User: The target is a BFN domain-containing protein from unclassified Armatimonadota.

Target sequence: MKVVGVYEHVEQGSGQPTAFVLLRDSRGRSVLIVIGKFEAMAISLALEGHSADRPLPYDLLNSVVEKMGGSVDRILIDDLWNNTYYAKVGLVVDGKSMEVDSRPSDAIALGLRAHARIYMAESVLEKAAVQEE

Starting antibody Fv, numbered sequentially along each chain: VH: DVQLQESGPSLVKPSQTLSLTCSVTGDSIRYTYWSWIRKFPGNRLEYMGYVGYDGSTYYNPSLKSRISITRDTSKNQYYLDLNSVTTEDTATYYCANTYNGYWGQGTLVTVSA VL: DIVLTQSPATLSVTPGNSVSLSCRASQSVYFLLHWYQQKSHESPRLLIKAATVRASGIPSRFSGSGSGTDFTLSINSVETEDFGMYFCQQILDVNVTFGGGTKLEIK

Predicted structure:
């Protein structure tokens, strides 16, 4: 999966914008995931290669992982249940793999900073893809 | 302040390869997606393809066998090669970052004997 | 491919009046549609991102609305600098497509 971008949309009759991350796989299947506004900003900054004036929580989290001798290896979006996406952050510490449960938004924000690959389970793509290609 | 600048020949003969360079300043091409788009006489726009932040590419199926998009991150440049051109490839060629809405000024390429 | 149909092809307006430009998609693109302005001999200028969000530096007289298949660009109190071509772009499909454009000209 590649991060195509982050977008905001204002629903009719509402003044409250909703943020989305657009993901696409190598076959052209697209997935939109609703995310929080602050997570959207963090993803956008990482995708564009820009920094905030102060480290964001995701910058700090990545630094803590590295200082402890580990790395963020991969992101996996592995379930979609009741319109909620579930993700795991794959870590490697001293050659041993570990997984940490995460929201997809946090996992993506962290994964982009760590240059980790983003994966989505086929079962999730079958339910969530907005376009077949 | 992001700027994109196309460079290359303005005239190409049929059957040759059209080669263009996009020079980017103000941002790194290591991030987001960097595209080629052309505008035909009559104002029809065609998306040609991109190179992404991880070096992966996409090509419009109508051009797939003739097109190659590559990059050099050390020079902050990306390139278009379009093989076996015909007079129907006469167009203004733009490099663009369509996610951020940045476009080059465009370069007219004429394919003529 | 997702076909974007813009109407009208040409729109004549007196400065100070308001106008609306239409873009219709052959299938839902959700809100993933951009609006551009292109003046003669210039590069395209992004006006509206994702149907409704003005790009940085774009005057408030420009606004976008719609979702799914029907999208509108509105220009309140058209100014003489607004004349030129306007086109829409969808970004849902990896094969990005563009509308045929609407020429905005002085009446």
């Amino acid at each position: 999966m590649k991060v195509v971008g982050v977008y905001e949309h204002v629903e009719q009759g509402s003044g409250q914008p909703t943020a989305f991350v657009l993901l696409r796989d190598s076959r052209g299947r697209s997935v939109l995931i609703v995310i929080g506004k602050f997570e959207a900003m963090a993803i956008s900054l990482a995708l564009e290669g820009h920094s905030a004036d102060r480290p964001l929580p995701y910058d700090l989290l990545n630094s803590v992982v590295e200082k402890m001798g580990g790395s963020v290896d991969r992101i996996l979006i592995d379930d979609l249940w009741n319109n909620t996406y579930y993700a795991k952050v794959g870590l490697v510490v001293d050659g041993k793999s570990m997984e940490v449960d995460s929201r997809p938004s946090d996992a993506i924000a962290l994964g982009l900073r760590a240059h980790a690959r983003i994966y989505m389970a086929e079962s999730v793509l079958e339910k969530a893809a907005v376009q077949e290609e | 302040d992001v700027q994109l600048q196309e460079s290359g020949p303005s005239l190409v003969k049929p059957s040759q390869t059209l080669s263009l360079t996009c020079s980017v300043t103000g941002d790194s091409i290591r991030y987001t997606y960097w595209s080629w788009i052309r505008k035909f006489p009559g104002n029809r726009l065609e998306y040609m393809g991109y190179v992404g932040y991880d070096g992966s590419t996409y090509y419009n199926p109508s051009l797939k066998s003739r097109i190659s998009i590559t990059r050099d991150t050390s020079k902050n440049q990306y390139y278009l090669d379009l093989n076996s051109v015909t007079t129907e490839d006469t167009a203004t060629y733009y490099c663009a970052n369509t996610y951020n809405g940045y476009w080059g000024q465009g370069t007219l390429v004429t394919v003529s004997a | 491919d997702i076909v974007l149909t813009q109407s009208p092809a040409t729109l004549s307006v007196t400065p100070g009046n308001s106008v609306s430009l239409s873009c219709r998609a052959s299938q839902s693109v959700y809100f993933l549609l951009h609006w551009y302005q292109q003046k003669s001999h210039e590069s395209p200028r992004l006006l509206i991102k994702a149907a409704t969000v003005r790009a940085s530096g774009i005057p408030s007289r420009f606004s976008g609305s719609g979702s799914g298949t029907d999208f509108t660009l509105s220009i309140n109190s058209v100014e003489t600098e607004d004349f030129g071509m306007y086109f829409c772009q969808q970004i849902l499909d990896v094969n990005v497509t563009f509308g045929g454009g609407t020429k905005l000209e002085i009446k």

Every structure and binding effect discussed here is computed, not measured.

Should I expect H:aspartate 54 to glutamine to leave binding intact, or change it?

Expert: Change it, much for the worse, by prediction. In CDR-H2, H:Asp54 forms a salt bridge with target Lys2. The variant has no reliable docked structure, plausibly because neutral glutamine cannot supply that charge pairing.

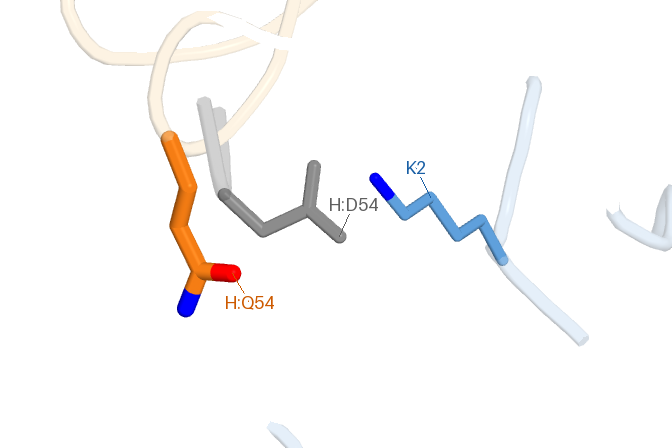
H:aspartate 54 to glutamine beside target Lys2, with the old side chain gray, the new one orange and the target blue. In every panel, a dashed line is a polar contact in that particular model; some don't hold up in repeat predictions, and the text doesn't count them.

User: Label H:tyrosine 99 to tryptophan as gain, loss or neutral.

Expert: A predicted loss. H:Tyr99, in CDR-H3, rests against target Gly5, Tyr7, Leu47 and Glu48 and hydrogen-bonds to the Val6 backbone. Tryptophan bonds to Glu48 instead and loses Tyr7, while the bond from H:Asp27 to target His50 disappears. The smaller, hydroxyl-bearing ring seems to fit better.

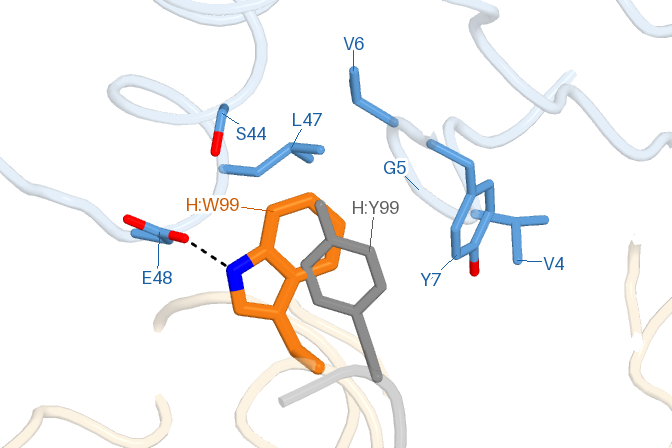
H:tyrosine 99 to tryptophan among target Val6, Tyr7, Leu47 and Glu48.

User: Is L:leucine 32 to tyrosine worth pursuing?

Expert: No, predicted binding is far worse. This CDR-L1 leucine nestles against target Tyr7, Leu22 and Leu32. Tyrosine yields no trustworthy pose, perhaps being too bulky for that hydrophobic patch.

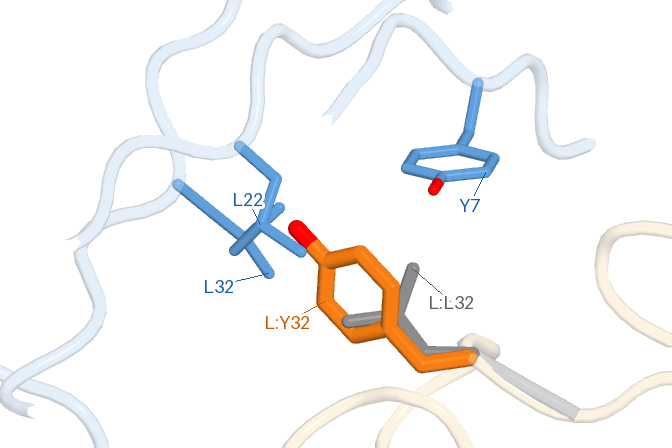
L:leucine 32 to tyrosine, overlaid on the earlier pose, with target Tyr7, Leu22 and Leu32.

User: Would L:phenylalanine 31 to asparagine change binding?

Expert: Yes, it is expected to weaken greatly. The CDR-L1 ring covers target His9, Phe20 and Leu32. Small, polar asparagine keeps only Phe20, and heavy-chain hydrogen bonds to target His50 and Val6 also go. Broad nonpolar coverage appears important here.

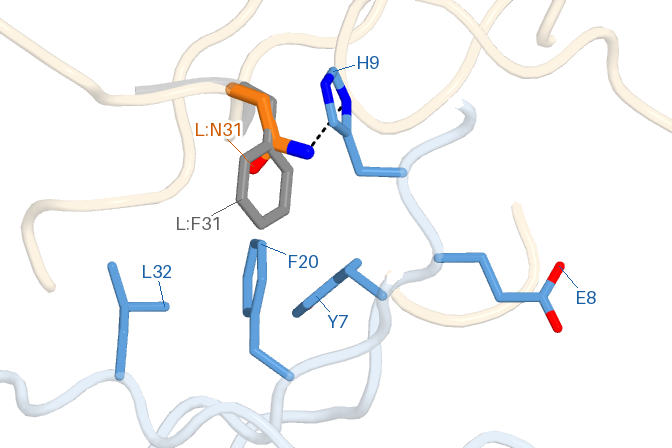
L:phenylalanine 31 to asparagine near target His9, Phe20 and Leu32.

User: Gain, loss or neutral for L:alanine 50 to tyrosine?

Expert: A large computed loss. L:Ala50, in CDR-L2, sits against target Tyr7. The variant cannot be placed with confidence, which suggests there is no room for a ring.

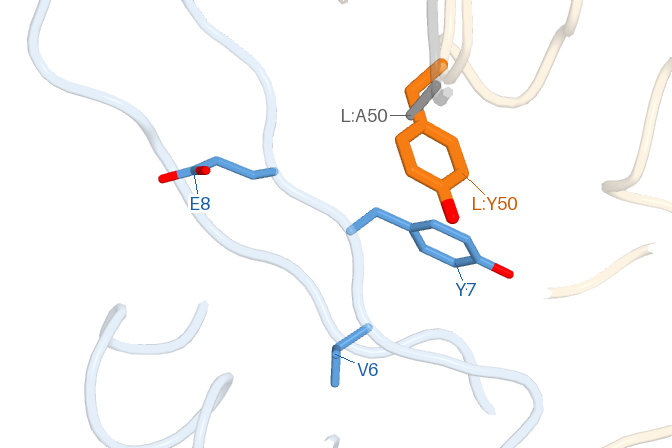
L:alanine 50 to tyrosine beside target Val6, Tyr7 and Glu8.

User: Is L:tyrosine 30 to glutamine worth pursuing?

Expert: Yes, it is predicted to bind better and becomes the incumbent. Both side chains at this CDR-L1 position touch target Leu32 and Val130, so the ring looks dispensable, but the contacts do not explain the gain.

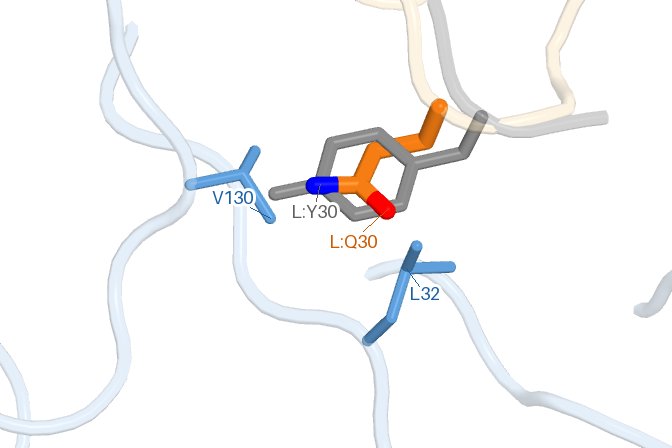
L:tyrosine 30 to glutamine with target Leu32 and Val130.

User: Should I expect L:histidine 34 to tyrosine to alter binding?

Expert: Yes, for the worse in the model. This CDR-L1 histidine only grazes target Tyr7, whereas tyrosine presses against it. L:Gln27 gains contact with target Glu132, but H:Asp27 loses its bond to target His50 and L:Gln30 leaves target Val130. The larger ring may shift the whole fit.

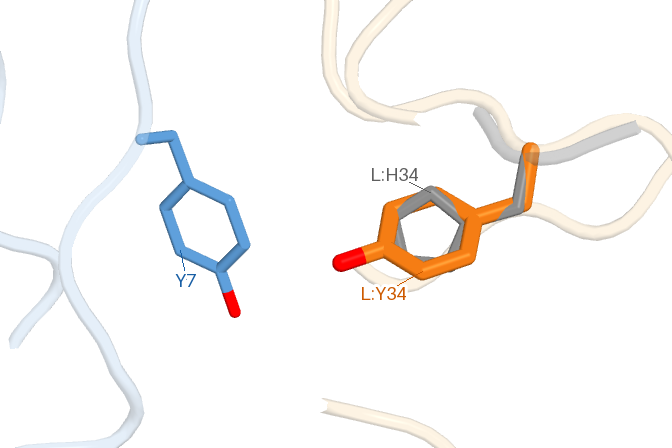
L:histidine 34 to tyrosine next to target Tyr7.

User: How would you label H:aspartate 54 to glutamine on the incumbent?

Expert: Again a large predicted loss. The salt bridge to target Lys2 is given up and no dependable pose emerges, so L:Gln30 apparently does not relieve the need for that charge.

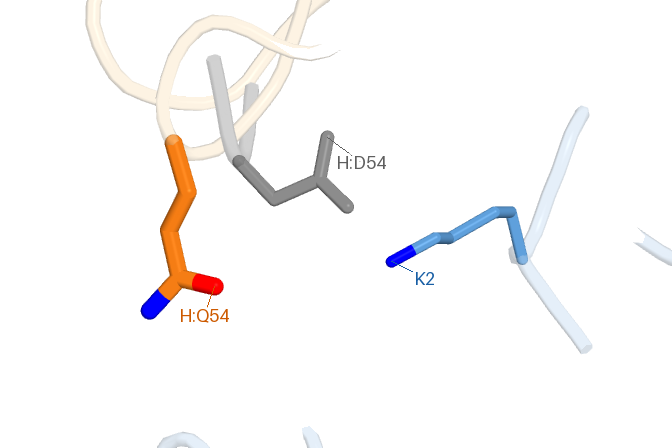
H:aspartate 54 to glutamine, overlaid on the earlier pose, with target Lys2.

User: Is H:serine 56 to glutamate worth pursuing?

Expert: Yes, modelled binding improves, and the mutation joins L:Gln30 in the incumbent. The CDR-H2 serine hardly reaches target Lys2, while glutamate lies against it. Its negative charge probably suits the lysine, though no salt bridge appears. Elsewhere, H:Tyr99 gains a hydrogen bond to target Ser44 and L:Gln30 loses target Val130.

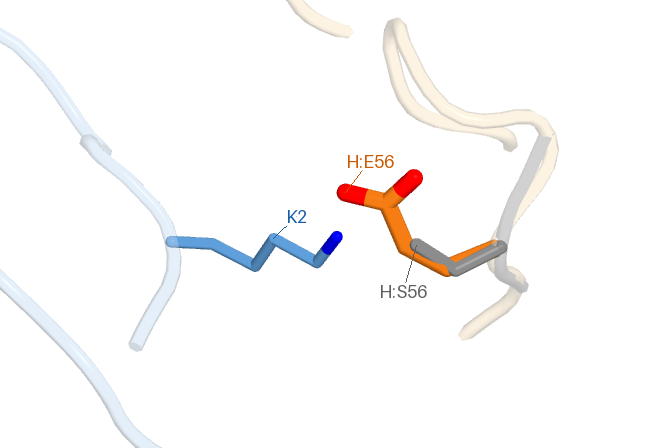
H:serine 56 to glutamate beside target Lys2.

User: On this incumbent, does L:histidine 34 to tyrosine leave binding intact?

Expert: No, the prediction is again worse. Histidine now contacts target Tyr7 just as tyrosine does, so the extra bulk adds no new partner. The contacts leave the decline itself unexplained.

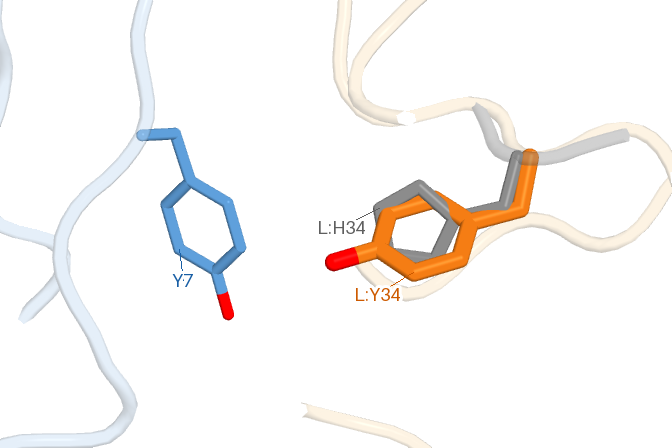
L:histidine 34 to tyrosine against target Tyr7.

User: Label L:aspartate 93 to serine as gain, loss or neutral.

Expert: A predicted gain, carried forward as the incumbent. This CDR-L3 aspartate lies near target Glu133, another negative charge. Serine probably relieves that repulsion, and it hydrogen-bonds to target Glu132. L:Asp1 and L:Ile2 also engage Glu132, although L:Asp1 brings its own like charge. Meanwhile L:Gln30 loses target Leu32, and L:Leu32 loses target Tyr7.

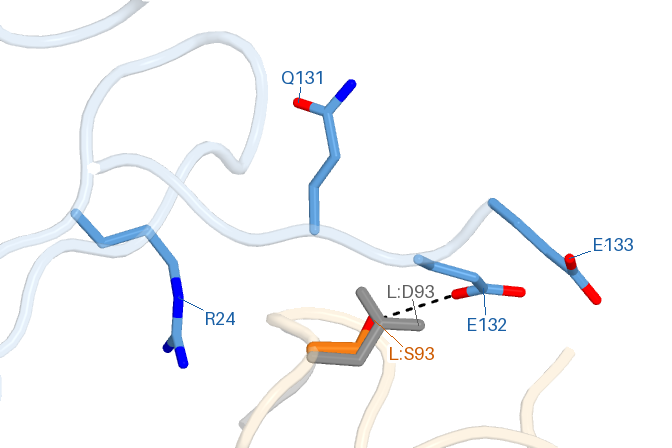
L:aspartate 93 to serine near target Gln131, Glu132 and Glu133.

User: Is L:leucine 92 to phenylalanine worth pursuing?

Expert: Not for binding; the prediction is about unchanged, so the incumbent stays. This CDR-L3 residue keeps its backbone bond to target Arg24 and its contact with Val130, adding Gln131 but dropping the bond to Ser30. Elsewhere, L:Ile2 gains a backbone bond to target Glu132, while L:Gln27 loses target Gln131 and L:Leu32 loses target Leu32. The changes seem to cancel.

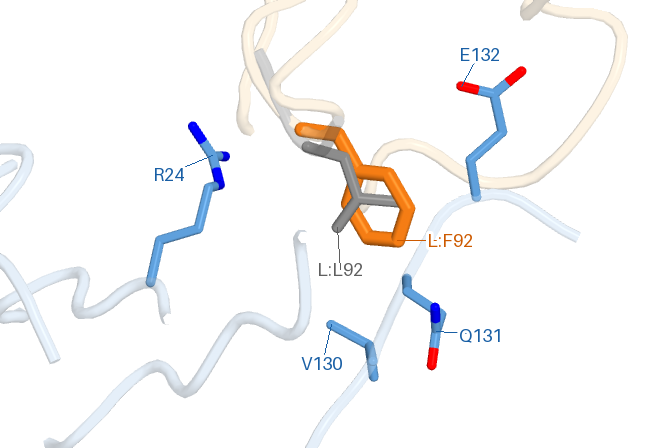
L:leucine 92 to phenylalanine with target Arg24, Val130 and Gln131.

User: Should I expect H:tyrosine 31 to isoleucine to change binding?

Expert: Yes, computed binding falls sharply. The CDR-H1 tyrosine spans target Leu47, Glu48 and Gly49. Isoleucine misses Leu47, H:Thr32 and H:Tyr99 lose target Glu48, and H:Asp27 loses target His50. The flat ring likely helps seat its neighbours against this helix end.

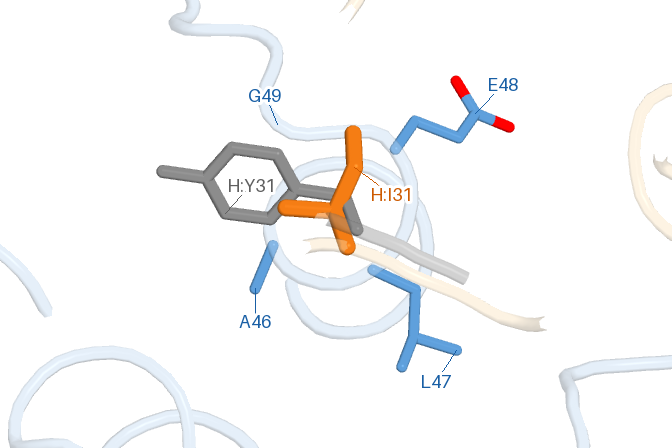
H:tyrosine 31 to isoleucine beside target Leu47, Glu48 and Gly49.

User: Gain, loss or neutral for L:alanine 51 to histidine?

Expert: A loss, as modelled. In CDR-L2, alanine just brushes target His9, while histidine leans on it and forms a hydrogen bond. Those added contacts do not account for the result; fitting a larger polar group may carry a cost.

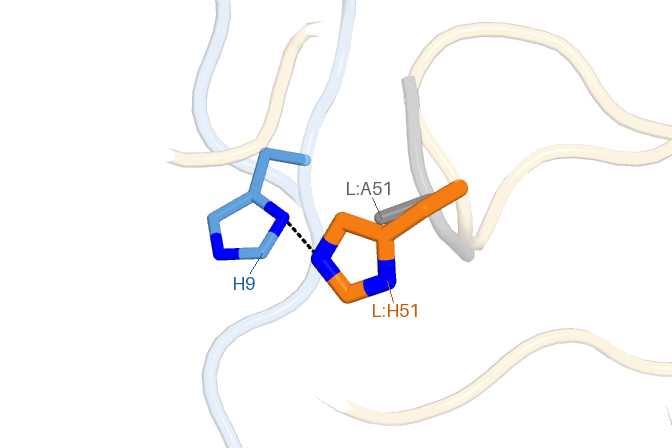
L:alanine 51 to histidine next to target His9.

User: Which design is best overall, and what does this target want?

Expert: The incumbent with L:Gln30, H:Glu56 and L:Ser93 is predicted to bind far better than the start, with a confidently modelled interface.

Its sequence: VH: DVQLQESGPSLVKPSQTLSLTCSVTGDSIRYTYWSWIRKFPGNRLEYMGYVGYDGETYYNPSLKSRISITRDTSKNQYYLDLNSVTTEDTATYYCANTYNGYWGQGTLVTVSA VL: DIVLTQSPATLSVTPGNSVSLSCRASQSVQFLLHWYQQKSHESPRLLIKAATVRASGIPSRFSGSGSGTDFTLSINSVETEDFGMYFCQQILSVNVTFGGGTKLEIK

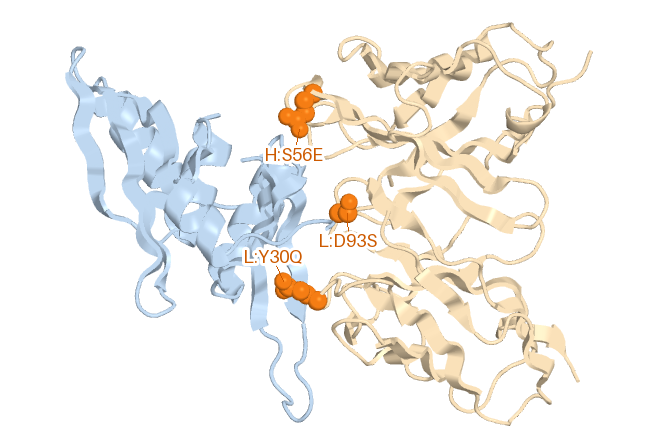
The final complex, with the target pale blue, the binder pale orange and the mutated side chains as orange spheres.

The predictions favor acidic side chains at H:54 and H:56 facing target Lys2, but a small, neutral hydrogen-bonding residue at L:93 beside the target's acidic tail. They favor tyrosines at H:31 and H:99 around target Leu47 and Glu48, with phenylalanine at L:31 and leucine at L:32 covering the target's hydrophobic strands. Glutamine suits L:30, and L:92 accepts leucine or phenylalanine.

They argue against neutralizing H:54, removing the rings at H:31 or L:31, and adding bulk around target Tyr7 and His9 through H:99, L:32, L:34, L:50 or L:51, even where the larger side chain makes new contacts.